User: Which surface does this minibinder cover on its target, a Sphingomonadaceae protein containing a lysozyme inhibitor LprI N-terminal domain?

Target: MGALFFSGAAMAQDTDADCAAAKQYLAEQYSRSDPENNEKYYKIWSSEQCVNSRKQAELHVDSAIAENEQFIRSLSSDYDTRLAEIPAICRPIVEKRWAGASEKFRAKQKKPELLISCIRNRSHALRAEYLNRLNEQSEAQFLEQQRLNREQIAADKKADAERKAAYEMKMEEWRDAVKRCKAGEIRFCAPGS

Starting binder: MNKQEAKRIIRELEAILFALRIAALELKRSDDEGSEKEIRYIDINIAPVANRLEQIKEELKKL

This is the structural model for those sequences.
């Protein structure tokens, strides 16, 4: 008789254990390429059985942020300014994402919620940046790494644009050569410049 | 930095890293091109933070 009463508690415990395992996997496997397990645990984490676990994770984030709010502001006078800039950064990102989204995605999502998510994610990244400044020995390294990352993104964007332009130029040259070759200009019938 | 400050910082960093990793996984399920750029932004910001968090945890063991 007592074991039957604990069976209900064990089922609730097992449900929480499944959600905790999914949370741990998703946190540890974020950067790995394992689509089968990523899908398995994401389906568990996003399911109805984990609604309370997701809610608790959100409350935990909010509580942790509140505990450090005054501390972060004491570290830098520019925190509030940078935080306030995030909505303006997110608006064009969300506009582009919405415009490029499939009809299936738009049917499930709301554009204002994409903006809220962008702001939340960028705010989390900003807080992580300031919390990493707590060790004076690492502060200069952190700022330099952020600068290098931004330069890498900008350099990658520039290199991609240059490669695209060079490819488009080569394709135009090739199309012109084919056209001239077909018109009888045999010097254009061989590859090369 | 004292033990209580380190514990509060670790608590928030762990919570924020998890939230950002979940956001990146949700973006990976999207059918839109814009998601790839947001995933890259998140990845760039997460990796240095995760490495630093491990260092703080090791330092806390010595306190």
């Amino acid at each position: 008789m007592g074991a039957l009463f604990f069976s209900g508690a064990a089922m609730a415990q097992d449900t929480d254990a499944d959600c905790a395992a999914a949370k741990q996997y998703l946190a540890e496997q974020y950067s790995r390429s394992d689509p089968e397990n990523n899908e398995k645990y994401y389906k568990i984490w996003s399911s109805e059985q984990c609604v309370n676990s997701r809610k608790q994770a959100e409350l935990h984030v909010d509580s942790a942020i509140a505990e450090n709010e005054q501390f972060i502001r004491s570290l830098s006078s520019d925190y509030d300014t940078r935080l306030a800039e995030i909505p303006a950064i997110c608006r064009p990102i969300v506009e582009k994402r919405w415009a490029g989204a499939s009809e299936k995605f738009r049917a499930k999502q709301k554009k204002p919620e994409l903006l809220i998510s962008c702001i939340r994610n960028r705010s989390h990244a900003l807080r992580a940046e300031y919390l990493n400044r707590l060790n004076e020995q690492s502060e200069a390294q952190f700022l330099e790494q952020q600068r290098l990352n931004r330069e890498q993104i900008a350099a990658d964007k520039k290199a991609d644009a240059e490669r695209k332009a060079a490819y488009e130029m080569k394709m135009e040259e090739w199309r012109d050569a084919v056209k001239r070759c077909k018109a009888g200009e045999i010097r254009f019938c061989a590859p090369g410049s | 930095m004292n033990k209580q400050e380190a514990k509060r910082i670790i608590r928030e960093l762990e919570a924020i890293l998890f939230a950002l990793r979940i956001a990146a996984l949700e973006l990976k399920r999207s059918d839109d091109e814009g998601s790839e750029k947001e995933i890259r932004y998140i990845d760039i910001n997460i990796a240095p933070v995760a490495n630093r968090l491990e260092q703080i945890k090791e330092e806390l063991k010595k306190l």

Model: Its two helices cover a largely helical surface mixing nonpolar and charged side chains. All structures and binding effects here are inferred by computation, not observed.

User: I'm tempted to drop the binder mutations Glu12Leu, Leu13Lys and Phe18Gln. Would I miss a better binder?

Model: No, predicted binding declines sharply. In the first helix, Glu12 loses its salt bridge to target Arg127, Leu13 leaves target Leu131, and Phe18 gives up target Trp45. The binder sits differently, and no single mutation can be blamed.

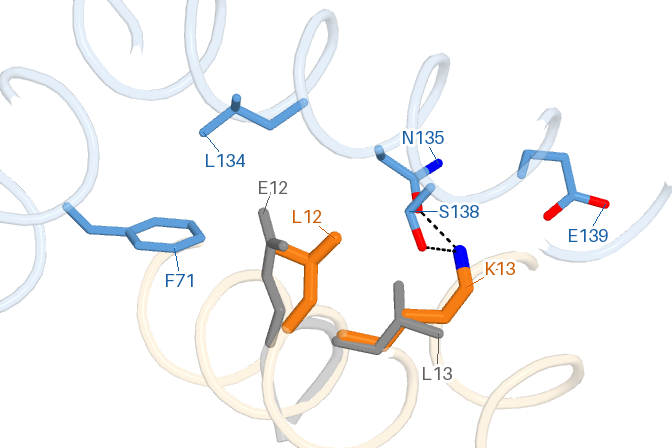
Glu12Leu and Leu13Lys near target Phe71 and Glu139, overlaid on the new pose, with old side chains gray, new ones orange and target residues blue. In every panel, a dashed line is a polar contact in that particular model; the discussion ignores those that don't recur across predictions.

User: Do Leu25Gly and Asp43Glu do anything to binding?

Model: Yes, they greatly weaken predicted binding, and no reliable pose emerges. Glycine removes the side chain resting on target Tyr30 and may loosen the first helix.

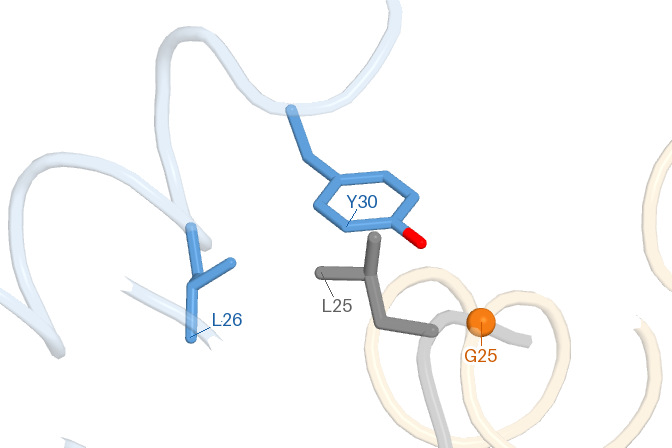
Leu25Gly beside target Leu26 and Tyr30.

User: What's the effect of Ala15Leu with Leu20Ile?

Model: Negative, strongly so in the prediction. The original residues meet target Val61 and His124, respectively. Added bulk or different branching may fit poorly, but the pose is too uncertain to tell.

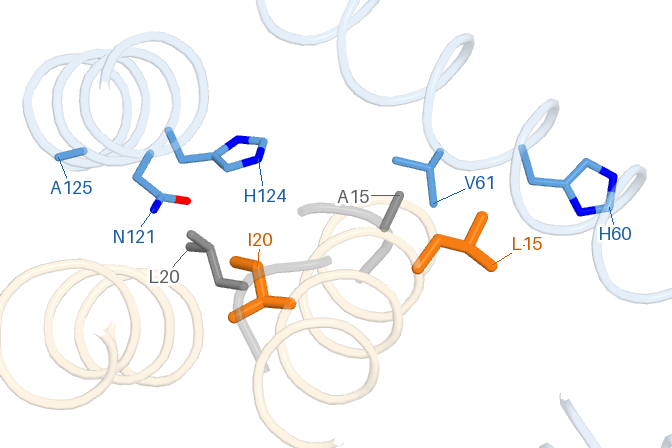
Ala15Leu and Leu20Ile near target Val61 and His124.

User: Would skipping Arg8His with Ile44Asp cost me a better binder?

Model: No, predicted binding declines. Histidine still hydrogen-bonds to target Asn68, but binder Arg11 loses target Ser63 and Ala64. Position 44 makes no lasting contact either way.

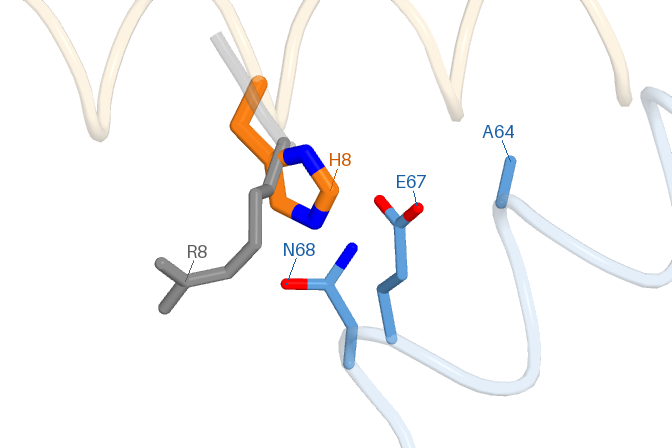
Arg8His beside target Ala64, Glu67 and Asn68.

User: Do Leu20Lys, Ile22Ala and Arg40Ser change binding at all?

Model: Yes, modelled binding is much weaker. Lysine only grazes target His124, alanine loses isoleucine's contacts with target Leu26 and Trp45, and the binder shifts. Lost nonpolar packing is a plausible cause.

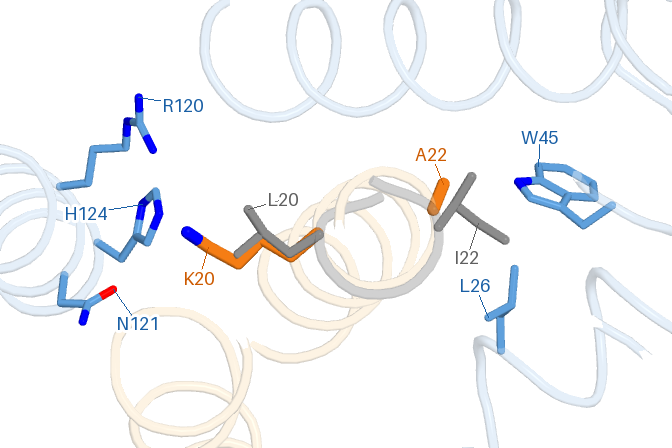
Leu20Lys and Ile22Ala near target His124 and Trp45, overlaid on the new pose.

User: How do Lys28Ile and Ile44His fare?

Model: Neutral, by prediction. Position 28 only skims target Tyr30 before and after, and position 44 stays out of steady contact.

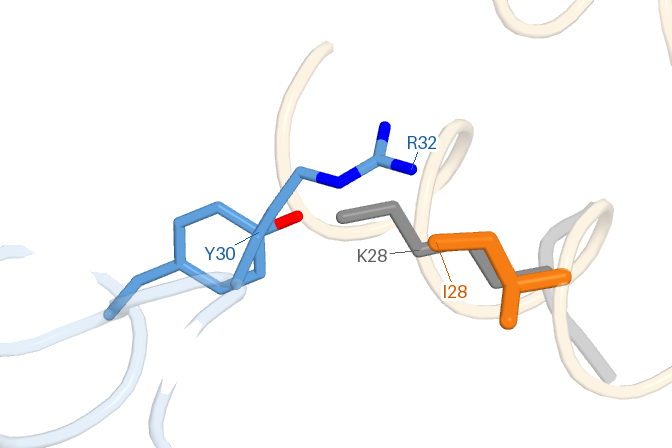
Lys28Ile near target Tyr30 and Arg32.

User: Would I miss anything by dropping Asp31Thr, Ile44Phe and Glu59Gln?

Model: No, expected binding is about the same. Gln59 brushes target Asn135 and Glu139. Binder Ser30 gains target Phe105, while binder Asp32 loses its salt bridge to target Arg97.

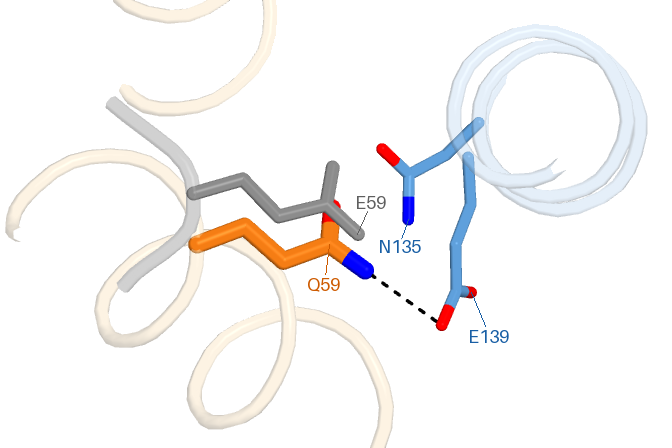
Glu59Gln near target Asn135 and Glu139.

User: Do Arg8Ile and Arg52Asn make any difference?

Model: Yes, they weaken predicted binding. Ile8 keeps the backbone hydrogen bond to target Asn68, and Asn52 bonds to target Asn132 but loses Asn135. Binder Arg11 also loses hydrogen bonds to target His60 and Ser63.

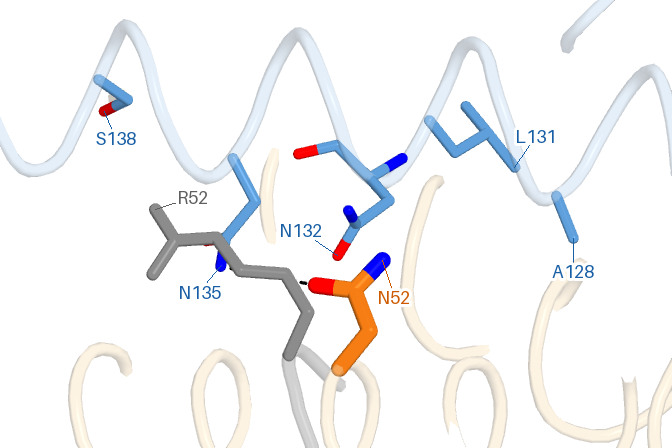
Arg52Asn beside target Asn132 and Asn135.

User: What's the verdict on Arg21Tyr, Leu27Asp and Val49Met?

Model: Negative, as computed. Asp27 pairs with target Arg97 and Met49 meets target Ala128, but tyrosine forfeits arginine's hydrogen bond to the target backbone at Ala27, which may help explain the decline.

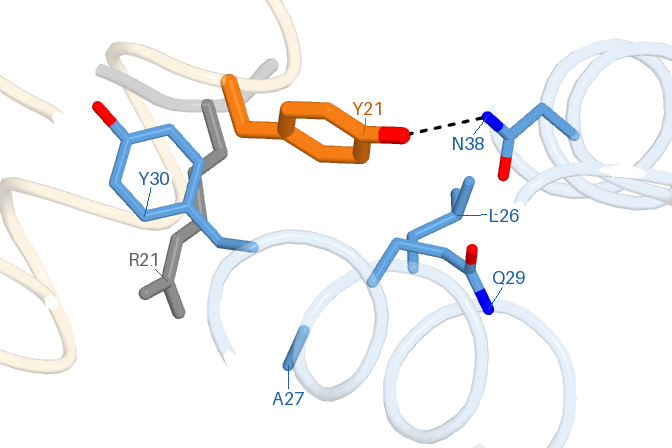
Arg21Tyr among target Leu26, Ala27 and Asn38.

User: If I drop Phe18Tyr, Leu25Val and Ile44Met, do I lose a better binder?

Model: No, predicted binding falls steeply, with no dependable pose. Phe18's site against target Ala27 and Trp45 may not accept a hydroxyl, and valine may fall short of target Tyr30.

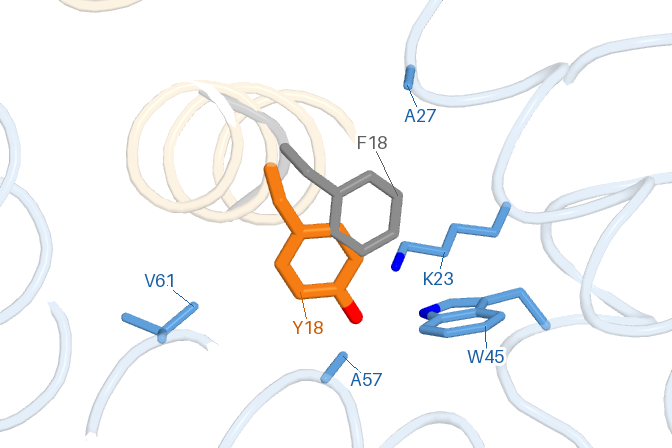
Phe18Tyr near target Ala27 and Trp45, overlaid on the earlier pose.

User: Do Leu20Phe, Ala23Glu and Asp43Glu affect binding?

Model: Yes, they strengthen predicted binding, and this becomes the baseline. Phe20 extends leucine's contact with target His124 to Asn121 and Ala125. Glu23 reaches further than alanine, hydrogen-bonding to target Ser117 and pairing with Arg120, while Glu43 pairs with target Arg32. Broader packing and complementary charges probably both help.

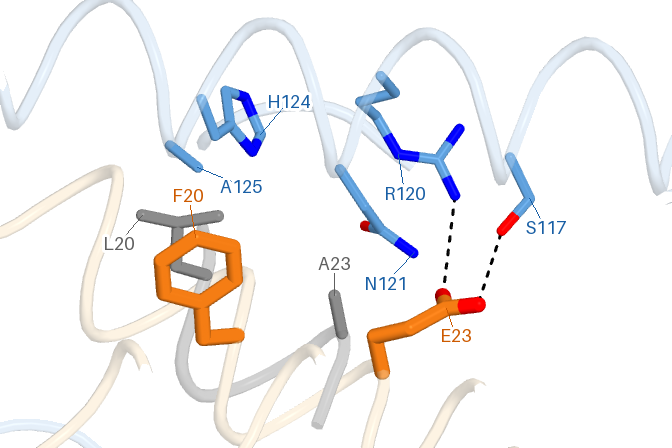
Leu20Phe and Ala23Glu beside target Ser117, Arg120 and His124.

User: Briefly, what's the effect of Asn45Tyr with Ile56Ser?

Model: Neutral in the prediction, so the baseline stays. Tyrosine settles against target Ala125 and Phe142, while serine loses isoleucine's contact with target Asn135, perhaps an even trade.

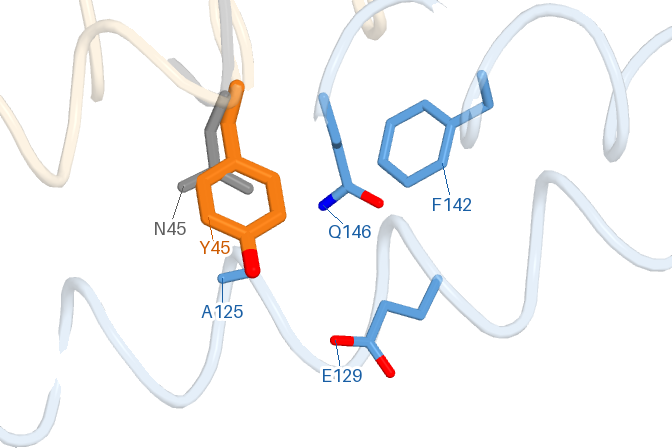
Asn45Tyr near target Ala125 and Phe142, overlaid on the new pose.

User: I'm tempted to drop Glu59Gln with Lys62Arg. Would I miss a better binder?

Model: Yes, predicted binding improves, and both join the baseline. Neither position had a steady contact; now Gln59 hydrogen-bonds to target Asn135 and Arg62 forms a salt bridge with target Glu139. Removing a negative charge may suit this acidic patch, though Glu59Gln also appears in a neutral round.

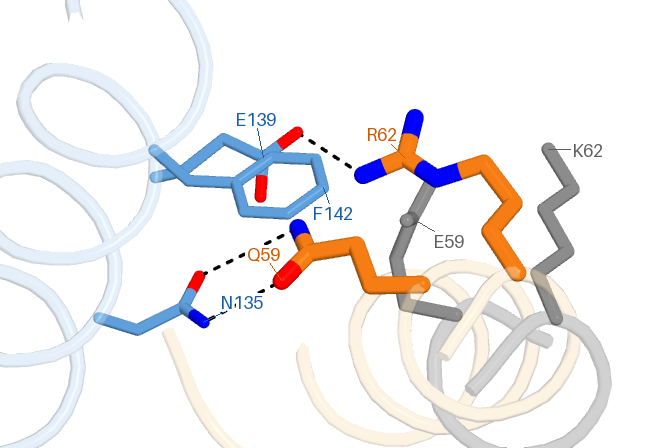
Glu59Gln and Lys62Arg beside target Asn135 and Glu139.

User: Do Asp32Glu and Arg52Asn do anything?

Model: Not really, computed binding is similar, and the baseline holds. Salt bridges to target Arg97 and Glu136 disappear, possibly offset by new hydrogen bonds, including Glu32's to target Ser102.

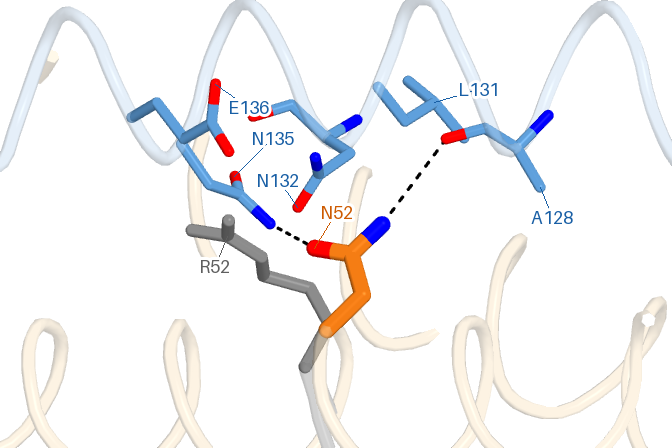
Arg52Asn near target Asn132 and Glu136.

User: How would you sum up Arg21Leu, Ser35Asn and Glu38Val?

Model: Strongly negative, by prediction. Leucine cannot make arginine's hydrogen bonds to the target backbone, valine loses glutamate's salt bridge to target Arg122, and the binder shifts. Asn35's bond to target Arg97 apparently cannot compensate.

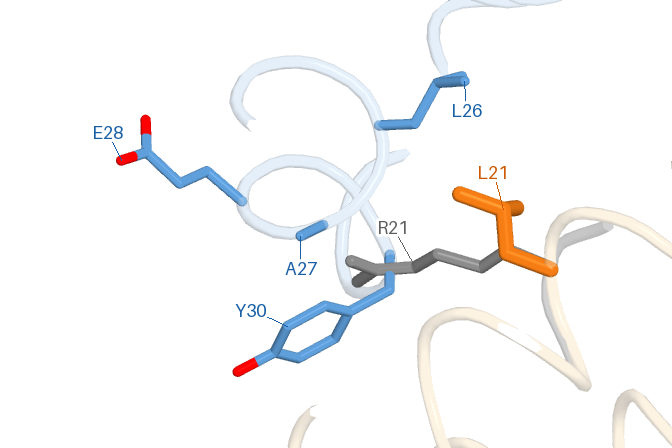
Arg21Leu beside target Leu26, Ala27 and Tyr30.

User: Would leaving out Glu26Arg, Leu27Tyr and Asn45Leu cost me anything?

Model: No, predicted binding is far weaker. Reversing Glu26's charge trades its hydrogen bond and packing with target Tyr42 for a bond to target Gln109. Further off, binder Arg8 loses contacts with target Asn68.

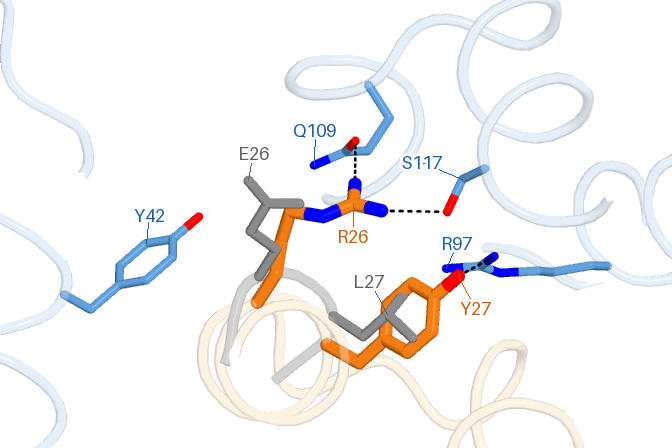
Glu26Arg and Leu27Tyr near target Tyr42, Gln109 and Ser117.

User: Do Leu25Glu and Arg29Gln alter binding?

Model: Not really, the prediction is neutral, and neither is kept. Glu25 preserves leucine's packing and hydrogen-bonds to target Tyr30. Gln29 loses a salt bridge to target Glu39 but also a likely repulsion from target Lys43.

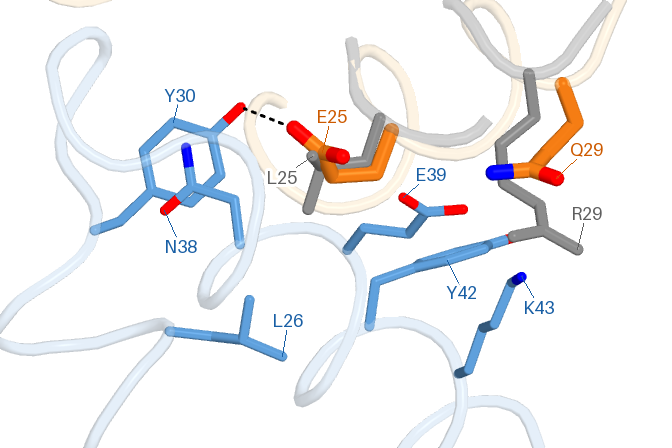
Leu25Glu and Arg29Gln among target Tyr30, Glu39 and Lys43.

User: What do Ala15Lys, Phe18Tyr and Glu43Arg do?

Model: Harm predicted binding, severely, leaving no trustworthy pose. Lysine may crowd target Val61, and tyrosine again adds a hydroxyl near target Trp45, but neither is isolated.

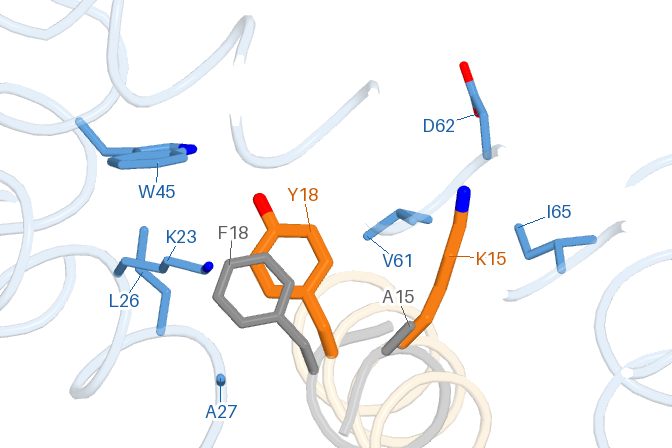
Phe18Tyr and Ala15Lys near target Trp45 and Val61.

User: Which design comes out best?

Model: The one carrying Leu20Phe, Ala23Glu, Asp43Glu, Glu59Gln and Lys62Arg. It has a confidently modelled interface and is predicted to bind far better than the start, although its Glu43 now only grazes target Arg32.

Final binder: MNKQEAKRIIRELEAILFAFRIEALELKRSDDEGSEKEIRYIEINIAPVANRLEQIKEQLKRL

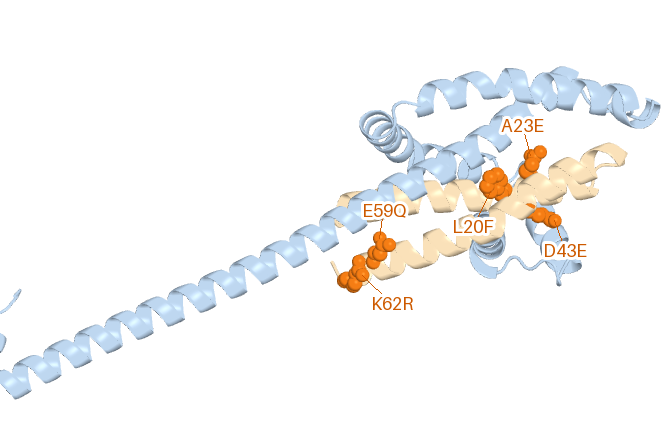
The final complex, with the target pale blue, the binder pale orange and mutated side chains as orange spheres.

User: So what does this target want?

Model: The predictions favor a nonpolar face on the binder's first helix: small Ala15 against target Val61, Phe18 and Ile22 against target Trp45, Phe20 against target His124, and a side chain at 25 long enough to cover target Tyr30.

Around that face, they favor matched polar partners. Binder glutamates 12, 23 and 38 pair with target Arg127, Arg120 and Arg122, respectively. Binder Arg21 hydrogen-bonds to the target backbone, and binder Glu26 to target Tyr42. At the end of the second helix, Gln59 and Arg62 suit target Asn135 and Glu139.

They argue against bulk at binder position 15, polar groups at 18, shorter side chains at 22 or 25, and removing the polar anchors at 12, 21, 26 or 38. Because every round combines mutations, each of these preferences remains an inference.